The target is a ComF family protein from Gammaproteobacteria, or possibly one domain of it: MDSVYRITQWIAAALLPPTCLCCGRPGAAGLDLCAGCYRDLPRNRHACHGCAAPVAAGVHLCGHCQTHADHCNAVIAPWRYEAPIDGLIQALKFHGQLPAGQLLGALLARELVQRHPPTVDAIIPMPAHPRRLRERGFNQAAEIARAISAATGIPVRHHWLLRRRHTRPQTGLGRTHRERNLLGAFTAHPAVAGCRLALVDDVVTTGSTSTEAAQALKRAGASDVVTWAVARAALQL

The starting binder is a 71-residue miniprotein: MSEAERFFYTLFFAVGGRLFARIDKGIDEAKARAKAKGEPDSDYGRFLQKLKRKLLKDYEILMQAREAKLQ

Predicted complex (target, then binder):
Amino acid sequence: MDSVYRITQWIAAALLPPTCLCCGRPGAAGLDLCAGCYRDLPRNRHACHGCAAPVAAGVHLCGHCQTHADHCNAVIAPWRYEAPIDGLIQALKFHGQLPAGQLLGALLARELVQRHPPTVDAIIPMPAHPRRLRERGFNQAAEIARAISAATGIPVRHHWLLRRRHTRPQTGLGRTHRERNLLGAFTAHPAVAGCRLALVDDVVTTGSTSTEAAQALKRAGASDVVTWAVARAALQL
Amino acid sequence: MSEAERFFYTLFFAVGGRLFARIDKGIDEAKARAKAKGEPDSDYGRFLQKLKRKLLKDYEILMQAREAKLQ
């Protein structure tokens, strides 16, 4: 840790000491979260190795990933989408509360470091819908990605994955069903070619969005794509 | 990147979130007061919400500019 970082963190702690976002007690270990609330986080202890869906102890893959192994991308999601994680994600995503994003990112970064994940060349925040980005001026996944980048030194690449613009059907005509499936909802930058990438998001629900995003990156030449999310919602069909 | 820019970005990142926490608390308190009186959001509460949106947009632009310089 360089001297500018140490001095800045000391000044920040002196002016605005860490406070638990869940209970208001003093934060612990440099987090805006106390030790008690940290211990009570709803861990995803037994998770599908493909999509991080909760599974029984000893189960490697959920039923869906067993059937669709070629389409599964490795997902790490250390927590279940339950209290208090769900409230923090809602505060960030729907109320624009940046401190929740910084906490969630720090928590995920610490878990990733402890797990010794495969080396990646870049962190790709899941792109926000263009309308929401215009309204709020920030991408919630980018704030989480910044915290991971700070802990790991891995660069964040904000524009290497973009959502395709929504186009209004004029006559119900458009690309054929096969062409729409091939193009997907995302466009990947050519710079991803040959790169190992980590796709970052706040929550994985069905996994369809992360799968589509990972496929777009792979079609553009990425050598590997993994997904890092704070939470996994229960699998719903 | 200059040392002054590096110092500013590092401090802003470390402290900026806690500044937003103060603004968020102010917005929540203004909404609670208005709700307790059965009134619409106050002018002050609406001002804080507009300020927050502008600061969040500036924050994102600044952070992306910083990250582009570090490449």

The site spans several parts of the target. A largely nonpolar helix runs from about Val4 to Leu15 and leads into a loop at Leu16 to Pro18, with Asp32 nearby. Further along the surface lie His95 to Gln102, then Arg136 to Ala150, and the loop from Pro155 to His158. The binder has two helices joined by a loop, and at the outset it cannot be placed on the target with confidence.

All structures and outcomes here come from computation, not from experiment. Each step mutates the best binder so far, called the reference, and is compared with it.

## Step 1: position 28

With asparagine in place of Asp28, the predicted binding call is no change. The mutation removes a negative charge from the binder's first helix while keeping the side chain's size. Neither version has a reliable pose, so there are no contacts to interpret. The starting design remains the reference.

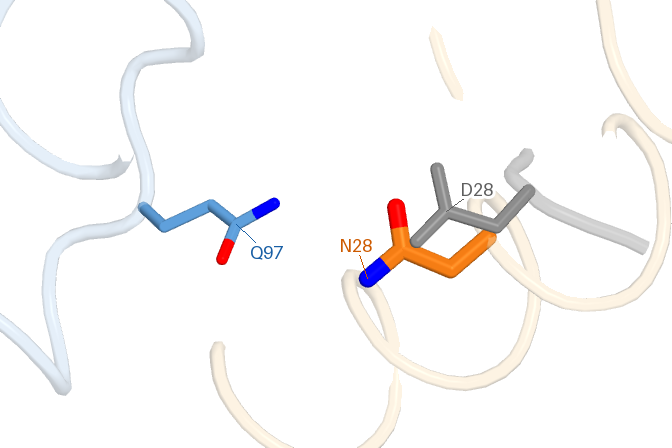
Asparagine in place of binder Asp28 near target Gln97, with the old side chain gray, the new one orange and the target's residues blue. In every panel, a dashed line is a polar contact in that particular model; only those that persist from model to model count as bonds in the text.

## Step 2: positions 18, 20 and 56

Histidine replaces Arg18, tyrosine replaces Phe20 and isoleucine replaces Leu56. Predicted affinity is diminished, and the reference stands. The first helix loses a positive charge and gains a hydroxyl, while the second gains a side chain branched close to the backbone. With the pose still uncertain, contacts cannot explain the loss.

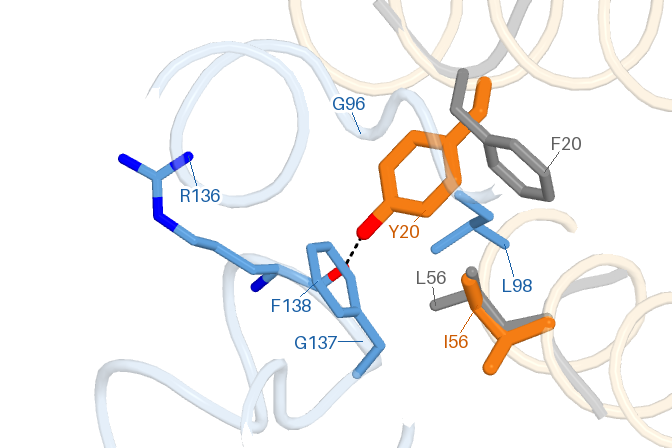
Tyrosine at 20 and isoleucine at 56 with target Leu98, Arg136 and Phe138, the old binder laid onto the new pose.

## Step 3: positions 7, 20 and 57

Compared with the reference, a binder with methionine in place of Phe7, histidine in place of Phe20 and glutamate in place of Lys57 shows a loss of predicted affinity. The first helix gives up two nonpolar rings, and a charge is reversed on the second. Again no dependable pose shows why this matters, and the mutations are dropped.

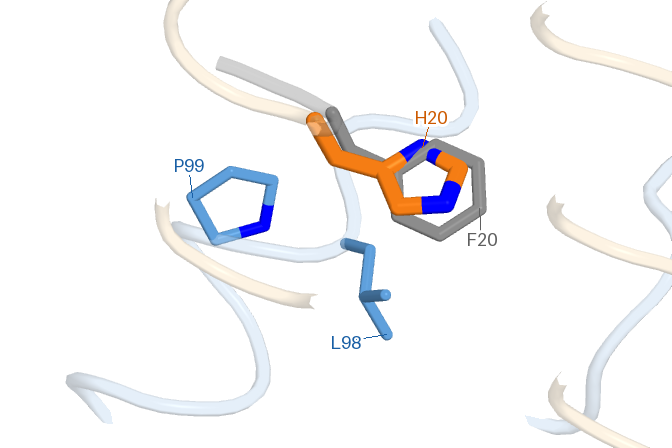
Histidine in place of Phe20, with target Leu98 and Pro99.

## Step 4: position 6

For lysine in place of Arg6, the computed call is no change. The swap preserves a positive charge early in the first helix, and the binder's placement stays unresolved. The reference keeps arginine.

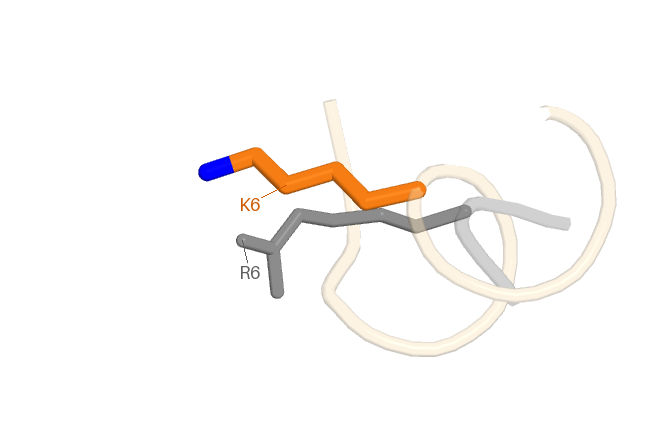
Lysine in place of Arg6, the old binder laid onto the new pose, with no target residue close enough to draw.

## Step 5: positions 10, 40 and 67

With serine in place of Thr10, glutamate in place of Pro40 and aspartate in place of Glu67, predicted affinity improves, and a definite pose emerges. In the first helix, Ser10 lies against target Thr8 and hydrogen-bonds to it. In the second, Asp67 forms a salt bridge with target Arg146 and a hydrogen bond with target His158. Glu40, in the loop, makes no lasting contact.

A short acidic side chain plausibly suits this basic patch, though the credit cannot be divided among the three mutations. All pass into the new reference.

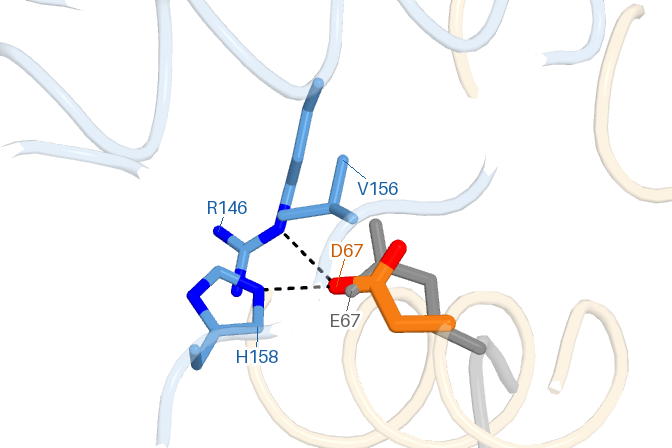
Aspartate in place of Glu67, with target Arg146, Val156 and His158.

## Step 6: position 28

Against the updated reference, asparagine in place of Asp28 shows a large gain in predicted affinity. Asp28 has no steady partner, and Asn28 only grazes target Gln97. Elsewhere, binder Arg18 settles against target Ala12, while binder Phe7 leaves target Val4.

So light a touch hardly explains the gain; a neutral amide may be easier than a charge to accommodate at the interface's edge. The same mutation makes no difference in step 1, which shows how much an effect depends on its background. Asn28 is carried forward.

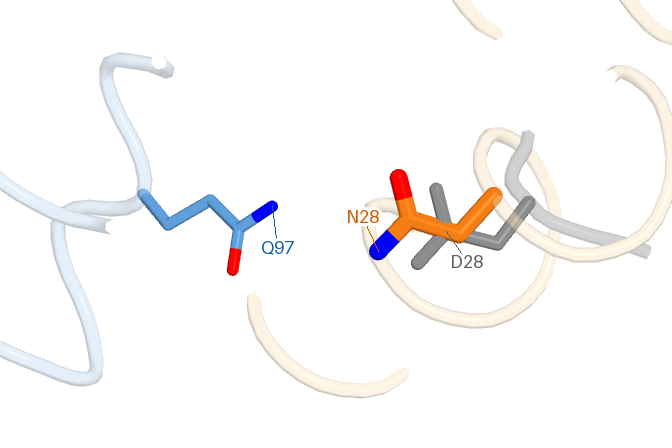
Asparagine in place of Asp28, beside target Gln97.

## Step 7: positions 31, 54 and 71

For isoleucine in place of Lys31, glutamate in place of Lys54 and asparagine in place of Gln71, the predicted call is a large gain. Positions 31 and 54 have no steady target contact before or after. At the binder's tail, Gln71 rests on target Arg157, whereas the shorter Asn71 lies against target Pro155 and Val156 and hydrogen-bonds to the Val156 backbone.

The first helix adjusts too. Phe7 moves from target Ile11 to Ile7, Val15 meets target Leu15, and the Gly17 backbone bonds to target Gln102. Ser10 loses its bond to target Thr8, and Arg6 its salt bridge to target Asp2. The anchored tail may help, but so may shedding positive charge near a target rich in arginine. This variant becomes the reference.

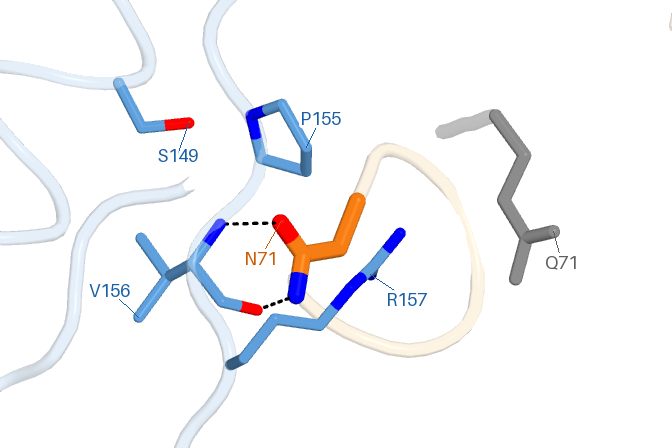
Asparagine in place of Gln71 with target Pro155, Val156 and Arg157, the old binder laid onto the new pose.

## Step 8: positions 15, 18 and 60

Asparagine replaces Val15, isoleucine replaces Arg18 and serine replaces Glu60. Predicted affinity falls sharply, and the binder can no longer be reliably placed.

In the reference, Val15 covers target Ala12 and Leu15. Arg18 lies along target Ala12, Leu16 and Pro18, bonds to the Leu16 backbone and pairs with target Asp32. Glu60 pairs with target Arg146. Putting a polar group on a greasy patch while removing charge partners from both helices probably leaves too little to hold the pose. The reference stays.

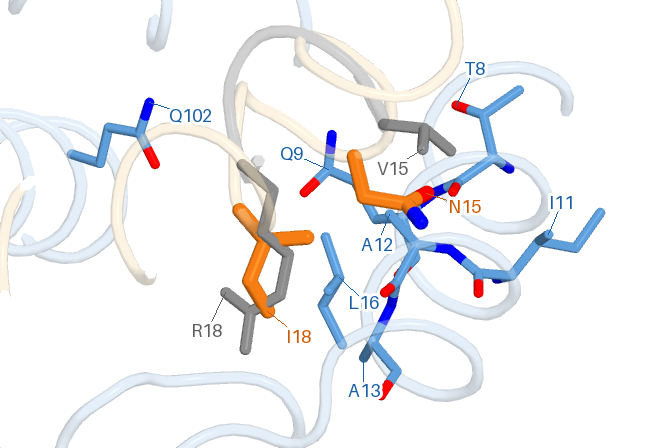
Isoleucine at 18 and asparagine at 15 with target Ile11, Ala12 and Leu16, the variant laid onto the earlier design's pose.

## Step 9: position 56

Compared with the reference, the binder with isoleucine in place of Leu56 shows no change in predicted affinity. Like leucine, isoleucine nestles against target Leu98 and Phe138, and it also reaches target Gly137. Meanwhile binder Lys52 loses its bond to the target His95 backbone, and binder Glu60 comes close to the like-charged target Glu143. This nonpolar patch seems to accept either shape. Leu56 is kept.

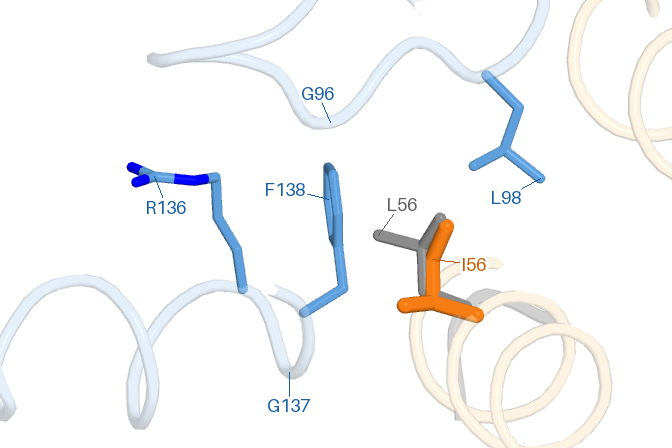
Isoleucine in place of Leu56, with target Leu98, Gly137 and Phe138.

## Step 10: positions 22, 60 and 63

With asparagine in place of Arg22, tryptophan in place of Glu60 and glutamate in place of Met63, the computed call is a loss. Arg22 reaches the backbone of target Leu16 and Pro17 with hydrogen bonds, while the short Asn22 merely brushes Leu16. Trp60 gives up the salt bridge to target Arg146. Glu63 lies against that arginine, as methionine does, and adds a salt bridge of its own.

Binder Lys25 gains a bond to target Thr19, but Val15 leaves target Leu15 and Tyr59 loses its bond to target Gln102. Relocating the acid apparently does not cover these losses, and the variant is set aside.

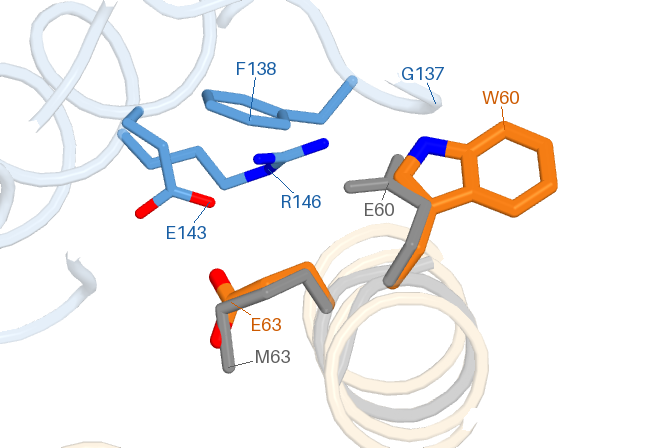
Tryptophan at 60 and glutamate at 63, with target Phe138, Glu143 and Arg146.

## Step 11: positions 7, 22 and 63

Tyrosine replaces both Phe7 and Arg22, and isoleucine replaces Met63. Predicted affinity is greatly diminished. Phe7 sits firmly on target Ile7 and Thr8, where Tyr7 only skims the helix. Tyr22 keeps the backbone bonds to target Leu16 and Pro17, and Ile63 still touches target Arg146.

Although binder Ala14 gains target Thr8, Arg18 leaves target Pro18, Ala21 leaves target Leu98, and Tyr59 loses its bond to target Gln102. The cost may lie in this wider loosening, so preserved local contacts are no guarantee. The reference is unchanged.

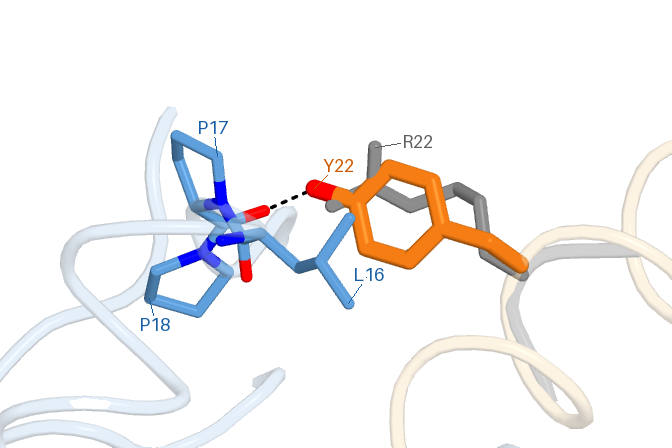
Tyrosine in place of Arg22, with target Leu16, Pro17 and Pro18.

## Step 12: positions 7, 24 and 60

A binder with valine in place of Phe7, leucine in place of Asp24 and histidine in place of Glu60 shows a large loss of predicted affinity. The smaller Val7 meets target Val4 instead of Ile7 and Thr8. Asp24 lies against target Leu98 and Pro99 and bonds to the Leu98 backbone; leucine, with no polar group, keeps only nonpolar contact with Leu98.

His60 finds no steady partner. Binder Arg66 now touches target Arg146, but Leu56 leaves target Phe138 and Lys52 loses the target Gly96 backbone. Both helices seem less well held, and nothing is carried forward.

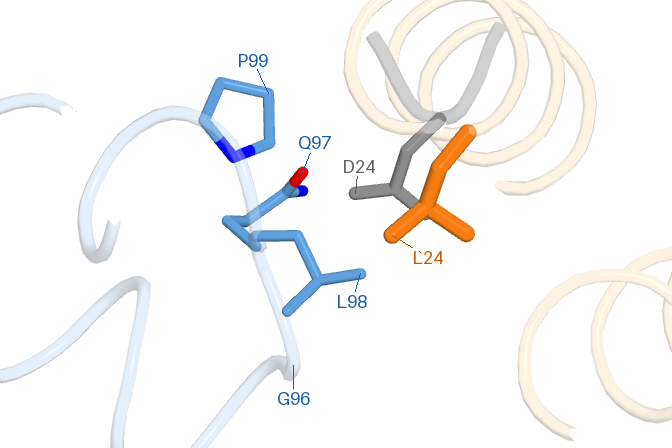
Leucine in place of Asp24, with target Gly96 to Pro99.

## Step 13: positions 7, 60 and 63

For histidine in place of Phe7 and aspartate in place of both Glu60 and Met63, the predicted call is a large loss. The more polar His7 disengages from the target helix. Asp60 keeps the charge but loses target Arg146, probably because it is a carbon shorter. Asp63 pairs with that arginine, yet binder Asp67 loses both it and target His158, and binder Arg18 leaves target Pro18. Crowding acids around one arginine may simply make them compete. The reference stands.

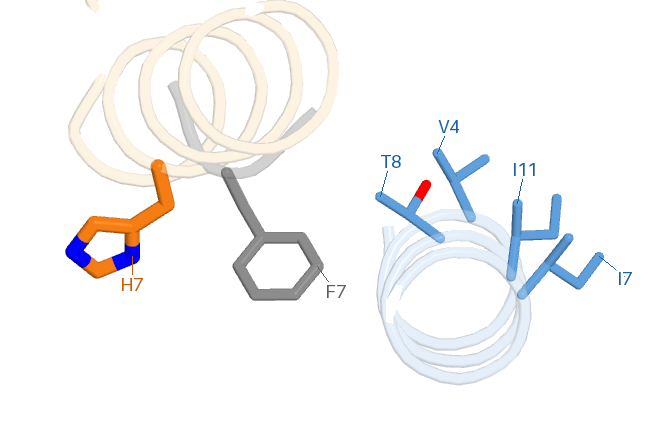
Histidine in place of Phe7, with target Val4, Ile7, Thr8 and Ile11.

## Step 14: positions 10, 11 and 18

With lysine in place of Ser10, methionine in place of Leu11 and glutamate in place of Arg18, predicted affinity drops steeply. Lys10 loses serine's light touch on target Val4 and Thr8, and Met11 loses leucine's fit against target Thr8 and Ile11. Glu18 gives up all of arginine's contacts and only grazes target Gln102; repulsion from target Asp32 is a likely contributor.

Binder Arg22 takes over the pairing with Asp32, but Phe7 leaves target Thr8 and Val15 leaves target Ala12 and Leu15. Much of the first helix's grip is gone, and the mutations are dropped.

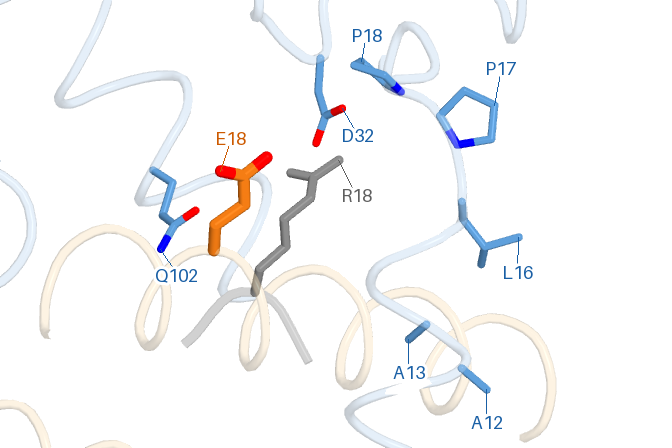
Glutamate in place of Arg18, with target Ala12, Leu16, Pro18, Asp32 and Gln102.

## Step 15: positions 7, 11 and 60

Compared with the reference, a binder with leucine in place of Phe7, phenylalanine in place of Leu11 and arginine in place of Glu60 shows a loss of predicted affinity. Leu7 makes only glancing contact with the target helix, while Phe11 holds target Ile11 and trades Thr8 for Leu15. Arg60, now sharing the charge of target Arg146, just brushes target Gly137.

Binder Arg66 meets Arg146, but Leu56 leaves target Phe138 and Tyr59 loses its bond to target Gln102. Moving the ring one turn along the helix keeps some packing, evidently too little to offset the rest. The reference stays.

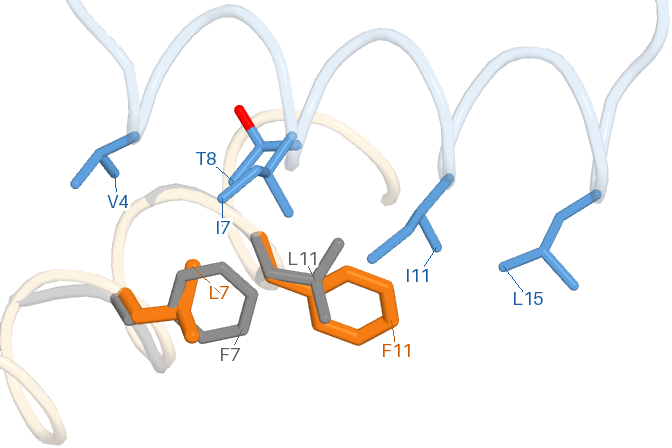
Leucine at 7 and phenylalanine at 11, with target Val4, Ile7, Thr8, Ile11 and Leu15.

## Step 16: positions 22, 24 and 71

With isoleucine in place of Arg22, threonine in place of Asp24 and alanine in place of Asn71, the computed call is a large loss. Ile22 still touches target Leu16, but its side chain cannot bond to the backbone. Thr24 bonds to the backbone of target Gly96 and Leu98, though it loses Pro99. Ala71 releases target Pro155 and Val156.

Binder Ser10 and Ala14 gain target Thr8, and Lys25 gains target Gln97. However, Val15 leaves target Leu15, and Arg18 loses target Ala12 and the Leu16 backbone. Lost backbone bonds are a plausible cause, and the variant is set aside.

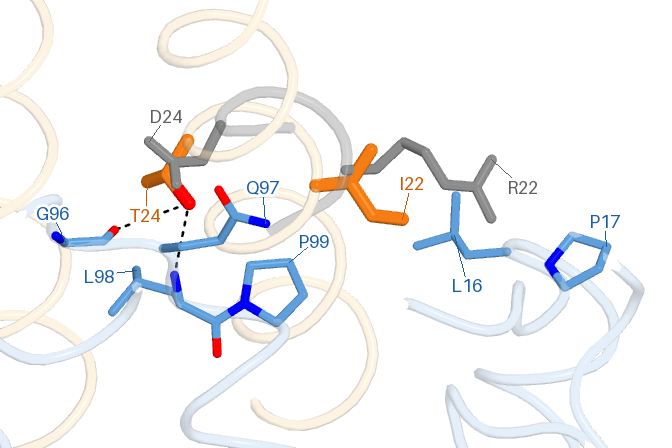
Threonine at 24 and isoleucine at 22, with target Leu16, Pro17 and Gly96 to Pro99.

## Step 17: positions 15, 59 and 60

Isoleucine replaces Val15, tryptophan replaces Tyr59 and glutamine replaces Glu60. Predicted affinity is greatly diminished, and the pose shifts. Ile15 keeps valine's contacts with target Ala12 and Leu15. Tyr59 rests on target Leu98 and Glu143 and hydrogen-bonds to target Gln102 and Glu143. The bulkier Trp59 keeps Leu98 but bonds to the target Gly96 backbone instead, and neutral Gln60 moves from target Arg146 to Arg136.

Binder Ser10 and Ala14 gain target Thr8, while Gly17, Arg18 and Ala21 lose target Gln102, Pro18 and Leu98, respectively. Tyrosine's hydroxyl and glutamate's charge may together keep the binder aligned. The reference is unchanged.

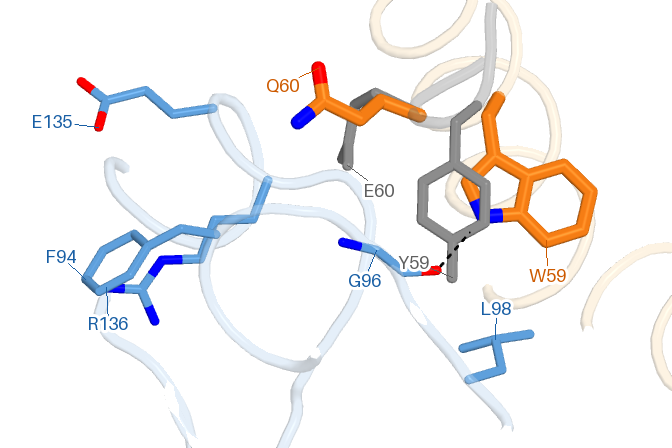
Tryptophan at 59 and glutamine at 60 with target Gly96, Leu98 and Arg136, the old binder laid onto the new pose.

## What this target wants

The best design is the reference from step 7, carrying Ser10, Asn28, Ile31, Glu40, Glu54, Asp67 and Asn71. It has a confidently modelled interface and is predicted to bind far better than the start.

Its sequence is: MSEAERFFYSLFFAVGGRLFARIDKGINEAIARAKAKGEEDSDYGRFLQKLKRELLKDYEILMQARDAKLN

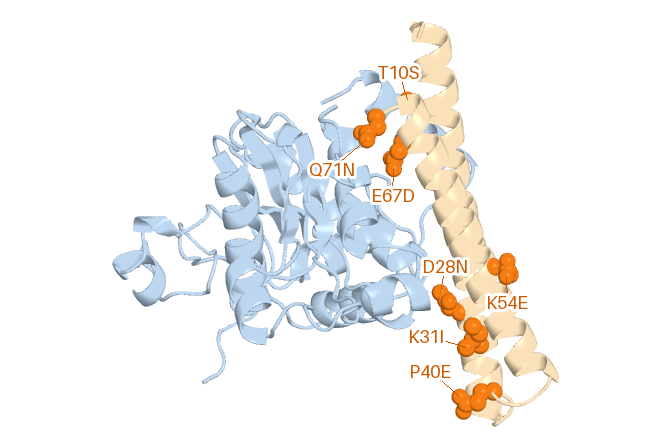
The final complex, target pale blue and binder pale orange, with side chains that differ from the start as orange spheres.

Most mutations come in groups, so preferences at single positions are largely inferences. On the binder's first helix, the predictions favor a nonpolar stripe of Phe7, Leu11 and Val15 against the target's opening helix. Arg18 and Arg22 follow, long hydrogen-bond donors that reach the backbone around target Leu16, with Arg18 also pairing with target Asp32. Small Gly17 and Ala21 sit close to target Gln102 and Leu98, Asp24 bonds to the Leu98 backbone, and neutral asparagine is favored over aspartate beside target Gln97.

On the second helix, Lys52 reaches the backbone of target His95 and Gly96. Position 56 takes leucine or isoleucine against target Leu98 and Phe138, and Tyr59 bridges target Gln102 and Glu143. Target Arg146 is best served by Glu60 and Asp67, with nonpolar Met63 between them. At the tail, Asn71 supplies a short amide for the backbone of target Val156.

The predictions argue against polar residues in the nonpolar stripe, an acid at 18, the loss of backbone bonds at 22, 24 and 71, and a larger ring at 59. Every variant that replaces Phe7 or Glu60 is predicted to bind less well, including those that offer target Arg146 a substitute acid at position 63.